Designing a minibinder for the fluoride channel FluC

The target is the fluoride-specific ion channel FluC from Cyanophyceae.

Target sequence: MNSPWLLPFWIALGAIPGALARHYLIILFTEKLGTNFPFGTFFVNLSGSVLMGFSVTLIDKNIPWLNGLIIVGFIASYTTFSTYVLDTSKLGQQKRYASALIYFIGSPLGGLLGLKLGIFLAG

Starting binder: DLEAMISHMGMSLDAMEETIEILEENASGDEEDKFFLKLMKKAYKSFYKLFEEVVEEYEEAEENN

This is the structural model for those sequences.
């Protein structure tokens, strides 16, 4: 049932809803808050870090299909560093230096704090 | 949980480095851009130093087990 041959299937099954949730949440934030600052990407990565901290604490590392579905699949595709790079670069290219620096520093630090929060909530 | 922190910080550092590279390639060369990039590089180095401390803590925990 949980053979190594099925692990890519579990990862893909989790990745699809993860990517869709990210996509539509970013659209929602863009519609409500505009595009002047990447609030959507910031929220997605922050919430993803909390989910990661929670999941790594509760999910047994010896259950490959569940780790594939939730951690490697859903959470990994829900969060996005490629969009972080694009958003930060765009802010800097627009010479919006304060916003670029806040986001550049804030997202990695926020993610680290979110991870610790998720671990705490699970414990 | 130190492993999850190391993974997050590693991916963040890769993304931060890529961001700096893109901005350097597209820089106008004026003094405002140069100062901005200097601050970004300082932030990157500070976060990298924090990453090294977390990695060292993880390695010490492994040696004691």
């Amino acid at each position: 049932m949980n053979s190594p041959w099925l692990l890519p299937f579990w990862i893909a099954l989790g990745a699809i809803p993860g990517a869709l949730a990210r996509h539509y949440l970013i659209i929602l934030f863009t519609e409500k808050l505009g595009t002047n600052f990447p609030f959507g990407t910031f929220f997605v990565n922050l919430s993803g870090s909390v989910l990661m901290g929670f999941s790594v604490t509760l999910i047994d590392k010896n259950i490959p299909w569940l780790n594939g579905l939730i951690i490697v699949g859903f959470i990994a595709s829900y969060t996005t560093f490629s969009t972080y790079v694009l958003d930060t670069s765009k802010l800097g290219q627009q010479k919006r230096y304060a916003s670029a620096l806040i986001y550049f520093i804030g997202s990695p630090l926020g993610g680290l704090l979110g991870l610790k929060l998720g671990i705490f909530l699970a414990g | 949980d130190l492993e999850a922190m190391i993974s997050h910080m590693g991916m963040s550092l890769d993304a931060m480095e890529e961001t700096i590279e893109i901005l350097e390639e597209n820089a106008s060369g004026d003094e405002e851009d140069k100062f901005f990039l200097k601050l970004m590089k300082k932030a990157y180095k500070s976060f990298y130093k924090l990453f090294e401390e977390v990695v060292e803590e993880y390695e010490e925990a492994e040696e004691n087990n």

All structures here are computer models, and the binding effects are predicted from their interfaces rather than measured.

Q: In step 1, would ordering M16L with D33Q give me a better predicted binder than the starting design, our reference?

A: No, a far worse one. In helix 1, L16 keeps methionine's contacts with target Y84 and F104 but misses P108. In helix 2, neutral Q33 gives up aspartate's salt bridge to target K95 and hydrogen bond to Y97. Binder S28 also lets go of K95. Either change could be responsible.

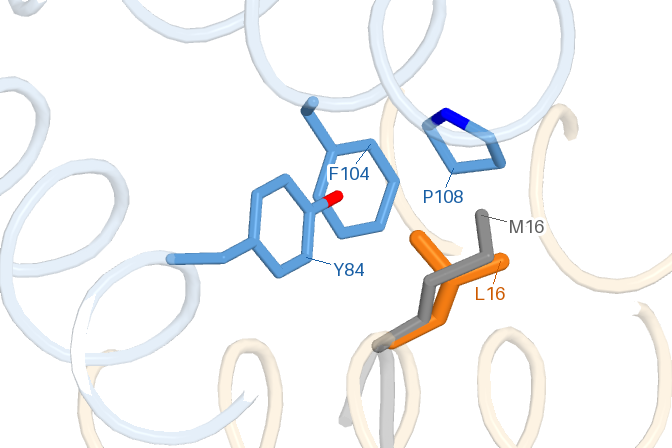
M16L beside target Y84, F104 and P108, with the old side chain gray, the new one orange and target residues blue. The close-ups each come from a single predicted structure, whose polar contacts are dashed; the text follows the consensus of the predictions, so the two can differ.

Q: For step 2, where does A15S with E32V stand relative to the reference in predicted binding?

A: Level with it. Serine, still small, lies against target F81 and Y84 as alanine does. Valine keeps glutamate's contact with target Y97, suggesting that this contact needs no charge. Neither change is kept.

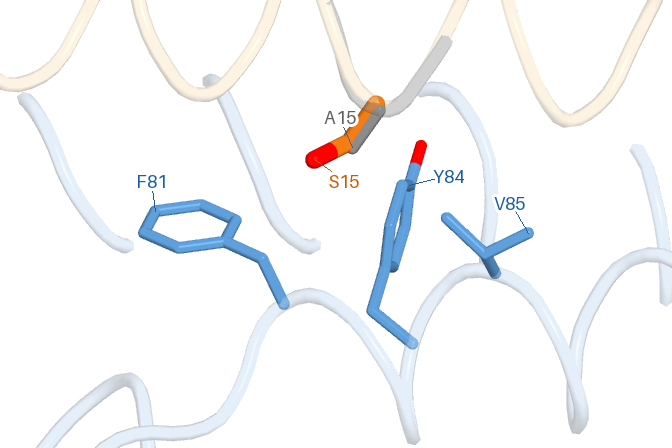
A15S with target F81, Y84 and V85.

Q: How does T19A, step 3, stack up against the reference on modelled binding?

A: Ahead of it. Threonine in helix 1 touches target T88 and F104, while alanine touches only T88. Lost contact does not explain a gain, but alanine favors a helix and may fit this space more easily than a branched, polar side chain. The T19A design becomes the reference.

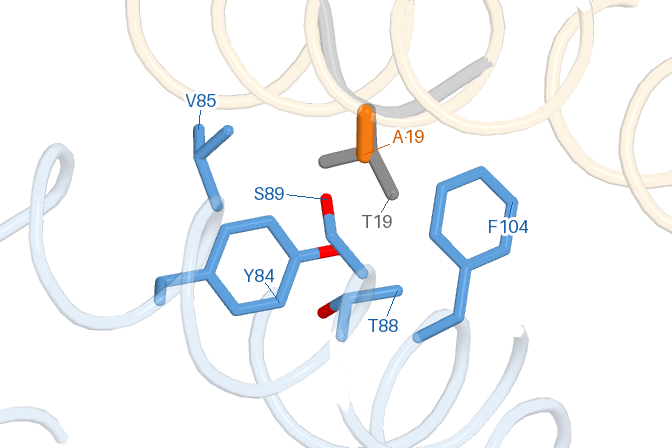
T19A among target Y84, V85, T88, S89 and F104.

Q: Does A43G, step 4, gain or lose predicted affinity compared with the reference?

A: Neither; it is about the same. Alanine's methyl group in helix 2 meets target F104 and I105, whereas glycine only grazes I105. That small contact seems dispensable, though the reference keeps A43.

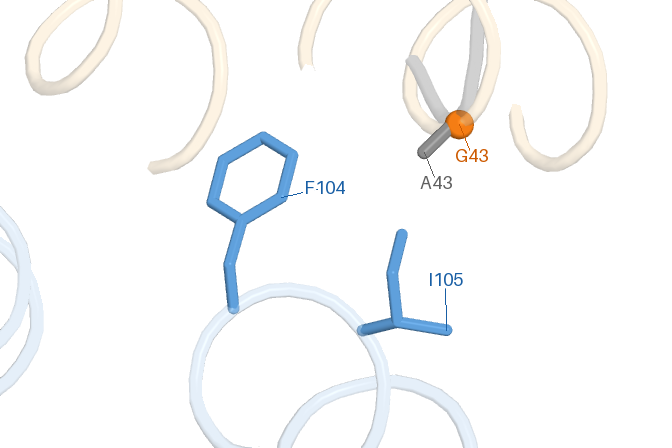
A43G beside target F104 and I105.

Q: In step 5, should I expect D1R with E18L to give me a better binder?

A: No, the prediction is far worse. In the reference, the binder's N-terminal D1 forms a salt bridge with target K61. Arginine, positive like lysine, lies against target I119 instead, and binder A4 and M5 lose target L115. L18 retains glutamate's contact with target V85. The charge reversal is a plausible cause, but is not tested alone.

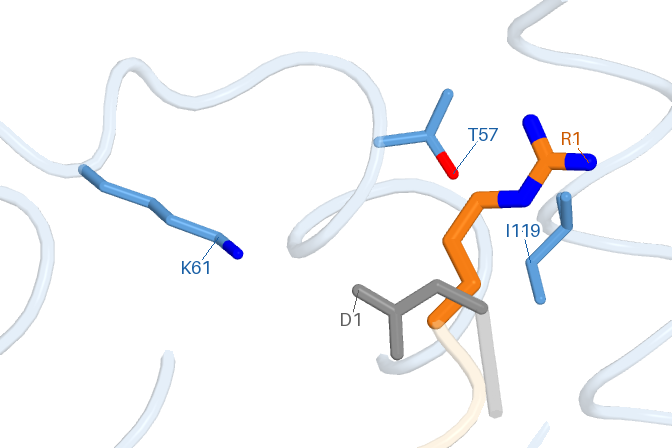
D1R with target T57, K61 and I119.

Q: Where do the predictions place step 6, M16K with F36M, relative to the reference?

A: Far behind it. The variant cannot be placed reliably on the target, so only the old contacts are informative. M16 lies across target Y84, F104 and P108, and F36 in helix 2 covers G92, Y97, A100 and L101. Putting a charge in the first greasy patch or removing the ring from the second could each be costly.

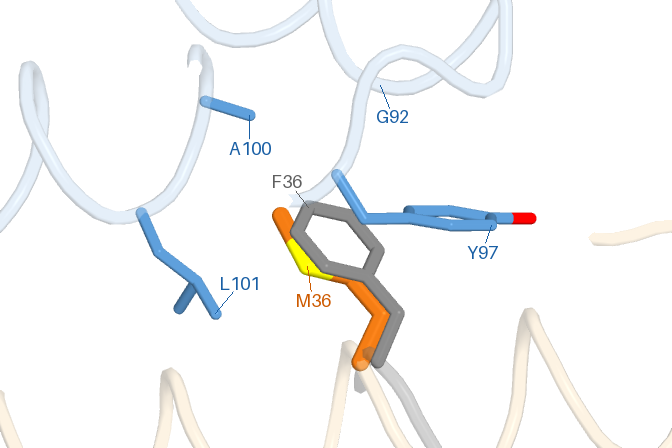
F36M near target G92, Y97, A100 and L101.

Q: How does step 7, A15I with L23I, compare with the reference on computed binding?

A: It falls far behind. I15 still meets target F81 and Y84, but binder M16 loses Y84. Further along helix 1, residue 23 shifts from target S89, G92 and Q93 to T88 and S89. Isoleucine branches close to the backbone, and at either position that bulk may disturb how the helix sits.

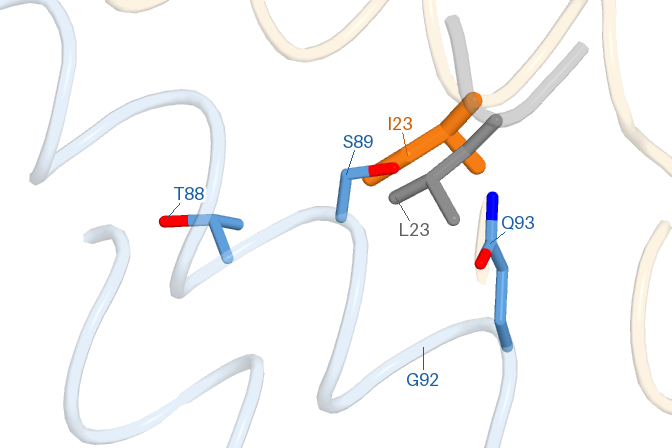
L23I with target T88, S89, G92 and Q93.

Q: Is step 8, S12I with I22Q, predicted to gain or lose affinity?

A: It loses affinity. I12 adds target F81 to serine's contact with P108, and Q22 settles against target V85, which isoleucine only brushes. The binder's N-terminal end rearranges, however: H8 gains a hydrogen bond to target S49, while E3 loses its salt bridge to target K61, and A4 and M5 lose L115 and L112 respectively. The larger residue 12 may be nudging the helix aside.

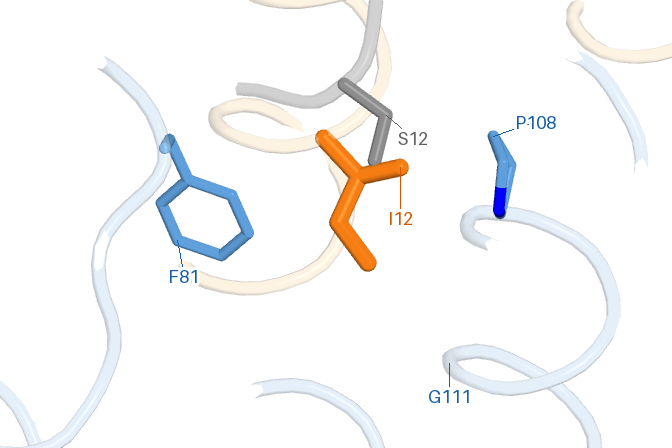
S12I beside target F81, P108 and G111.

Q: Would ordering step 9, E32D with L39P, get me a better predicted binder?

A: No, a far worse one. Both helix 2 positions keep their target partners, Y97 for residue 32 and L101 for residue 39. Yet binder A43 loses target F104, and S28 its hydrogen bond to K95. Proline is the likelier cause, since it lacks the backbone NH that a helix needs.

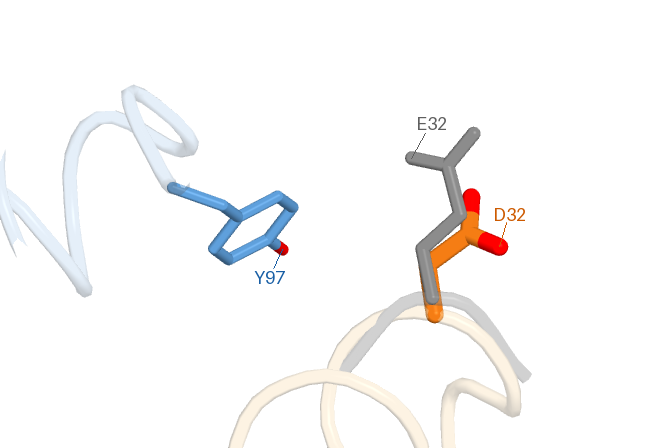
E32D next to target Y97.

Q: For step 10, where does M11V with M40W stand against the reference in the models?

A: Far behind, with no dependable bound arrangement. In the reference, M11 rests against target F81 and M40 against F104. Tryptophan may be too large for the space beside F104, or valine may unsettle helix 1, but there are no new contacts to decide between these ideas.

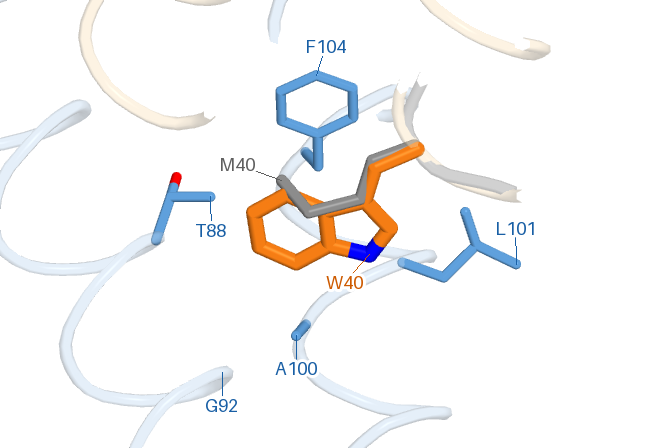
M40W among target T88, G92, A100, L101 and F104.

Q: How does step 11, M11W with M16L, stack up on predicted binding?

A: Far behind the reference. W11 preserves the contact with target F81, but L16 touches only F104, missing methionine's other partners, Y84 and P108. This echoes step 1 and suggests that methionine's long, flexible chain matters here, although both times M16L comes with another change.

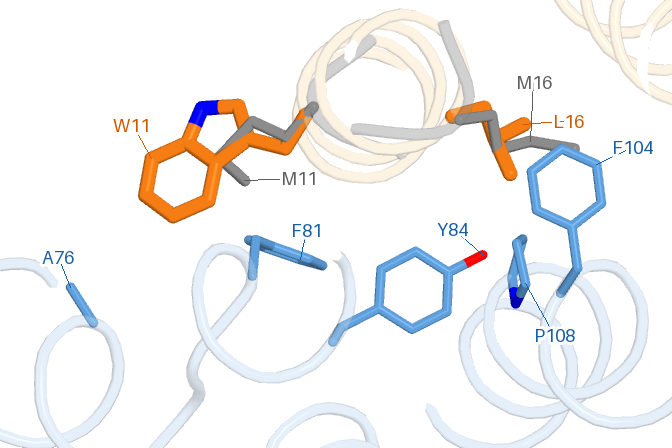
M16L and M11W with target A76, F81, Y84, F104 and P108.

Q: Does step 12, A19N with F47L, gain or lose modelled affinity?

A: It loses affinity. Asparagine hydrogen-bonds to target T88 and adds contacts with V85 and F104. In helix 2, L47 keeps target L109 but loses phenylalanine's reach to P108. Binder E3 also loses its salt bridge to target K61. The result fits step 3's hint that position 19 is best kept small, though losing the ring could equally explain it.

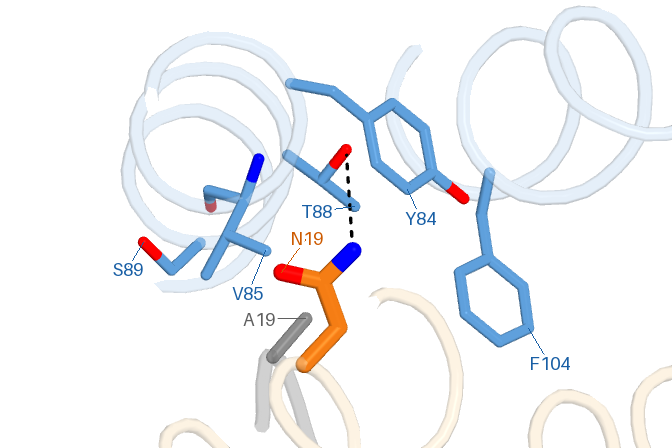
A19N among target Y84, V85, T88, S89 and F104.

Q: In step 13, would A4L with N26D be expected to bind better than what I have now?

A: No, about equally. Early in helix 1, leucine extends alanine's contact with target L115 to M52 and V56. At the other end, aspartate hydrogen-bonds to target Q93, which asparagine hardly reaches. Lost contacts may offset these gains, including binder H8's hydrogen bond to the backbone of target L112. Neither change is carried forward.

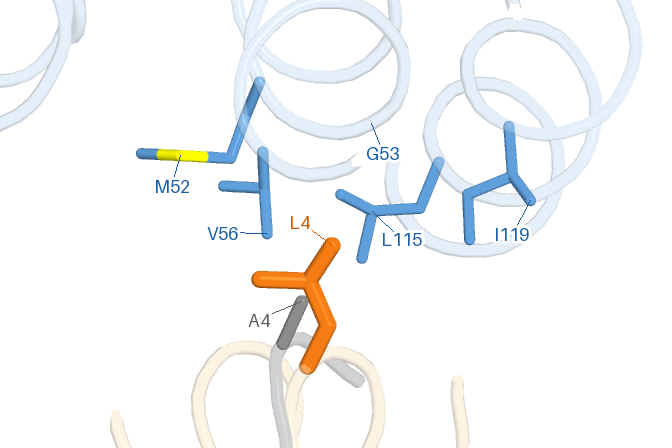
A4L with target M52, G53, V56, L115 and I119.

Q: Where does H8F, step 14, stand relative to the reference in predicted binding?

A: Level with it. Histidine in helix 1 hydrogen-bonds to the target backbone at P108 and L112. Phenylalanine cannot, but its ring fits against F81, P108, G111 and L112, so nonpolar contact apparently compensates. H8 stays.

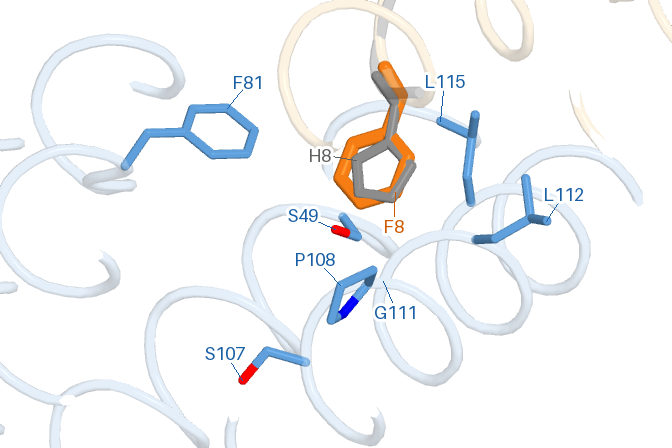
H8F surrounded by target S49, F81, S107, P108, G111, L112 and L115.

Q: How does step 15, M5E with A27L, stack up on computed binding?

A: Ahead of the reference. Glutamate keeps methionine's contacts with target L112, L115 and K116 and adds a salt bridge to K116. In the binder's loop, leucine reaches target Q93, where alanine has no lasting partner, and binder N26 joins it. Binder S28 and D30 lose their bonds to target K95. Either change may supply the gain, and both join T19A in the new reference.

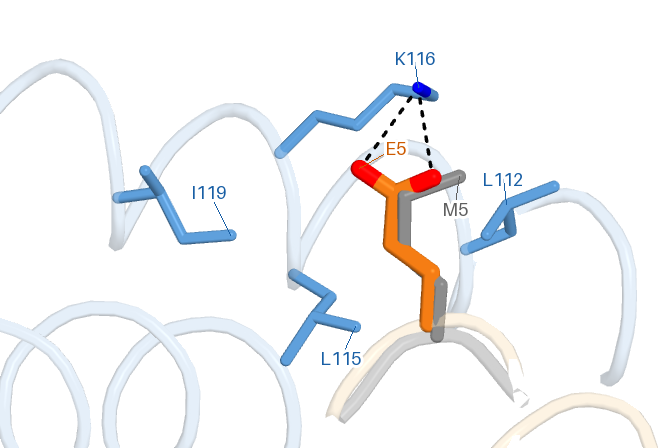
M5E beside target L112, L115, K116 and I119.

Q: Does step 16, H8Y with M40L, gain or lose predicted affinity against that reference?

A: Neither. Tyrosine covers the same target residues as phenylalanine in step 14 and hydrogen-bonds to the backbone of S107 and P108. L40 retains target F104 and adds L101, which binder F36 loses. These look like even trades between side chains of similar character, and the reference is unchanged.

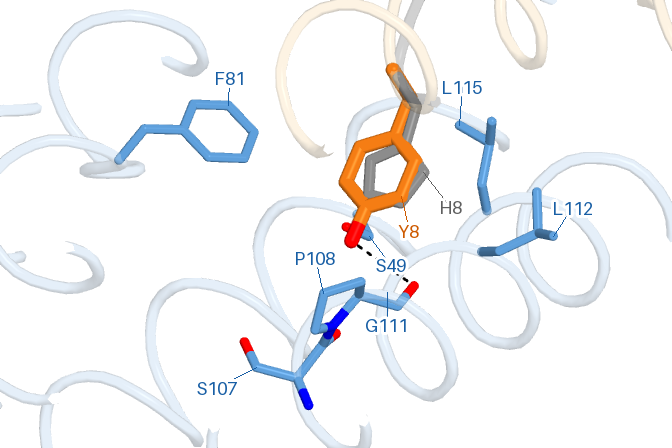
H8Y with target S49, F81, S107, P108, G111, L112 and L115.

Q: Would ordering step 17, M9Q with L23F, give me a better predicted binder?

A: No, a far worse one. Q9 still touches target L112, but brings a polar amide to a greasy partner. Residue 23 moves from target S89 and G92 to G92 and Q93, while binder S12 loses target P108 and M16 loses Y84. As in step 7, replacing L23 may displace helix 1, though neither step isolates that change.

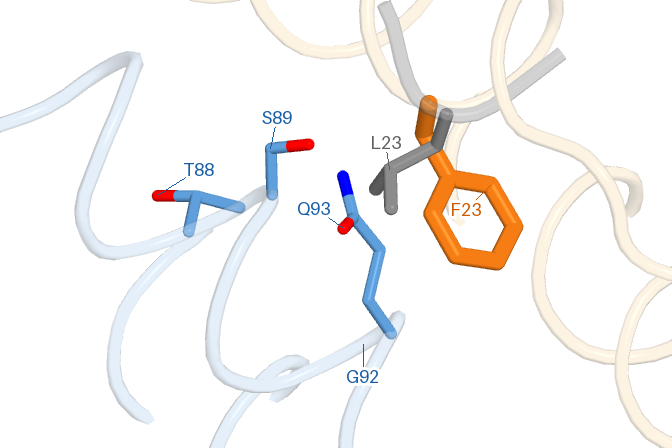
L23F near target T88, S89, G92 and Q93.

Q: For step 18, where do the models put M11K relative to the reference?

A: Level with it. Lysine touches target F81 just as methionine does, probably using its hydrocarbon stem while the charged tip stays exposed. M11 is retained.

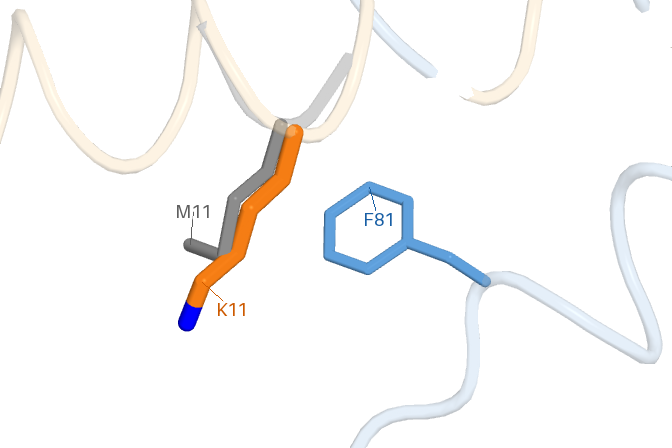
M11K next to target F81.

Q: How does D30V, step 19, compare with the reference on predicted binding?

A: Roughly level. This loop aspartate now only skims target K95 and Y97, and valine makes no persistent contact. With its salt bridge gone since step 15, D30 seems to have little to lose. The change is not kept.

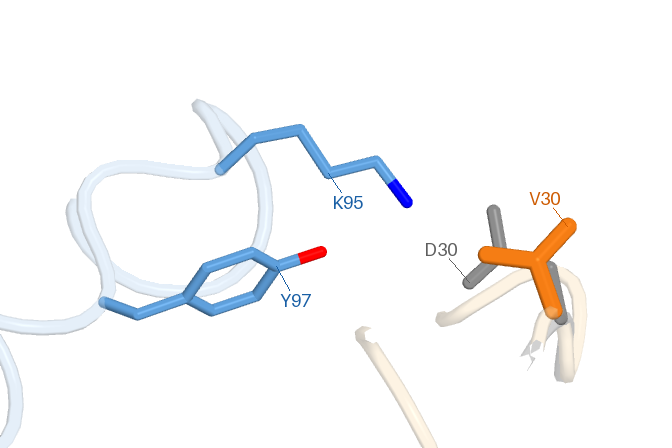
D30V with target K95 and Y97.

The best design overall carries M5E, T19A and A27L. It is predicted to bind better than the start, and its interface is modelled with confidence.

Final binder: DLEAEISHMGMSLDAMEEAIEILEENLSGDEEDKFFLKLMKKAYKSFYKLFEEVVEEYEEAEENN

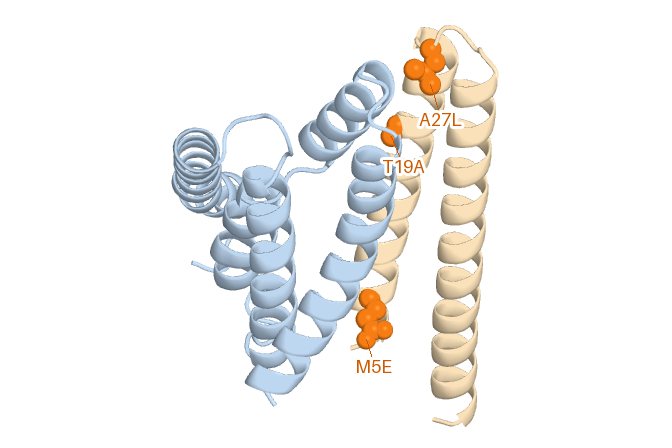
The whole final complex, with the target pale blue, the binder pale orange and side chains that differ from the start as orange spheres.

The predictions favor a binder whose two helices cover the target's largely nonpolar face. At the center, they point to a long, flexible M16 across target Y84, F104 and P108, an aromatic F36 by Y97 and L101, F47 by P108 and L109, and L23 against S89 and G92. These preferences are inferred from paired changes. The clearest single lesson is alanine over threonine at binder position 19, facing target T88, and small residues also appear to suit positions 12 and 15.

Around the edges, the models favor acidic residues facing the target's lysines: binder D1 or E3 near K61, E5 near K116 and D33 near K95. Loop residue L27 against target Q93 may also help. Binder position 8 accepts histidine, phenylalanine or tyrosine, and positions 11, 30, 32 and 43 allow some variation.

The predictions argue for avoiding proline within helix 2, a positive residue at position 1, replacements for M16 or L23, and added bulk at 12, 15, 19 or 40. Extra contacts alone do not ensure better predicted binding, especially when others are lost elsewhere along the helix.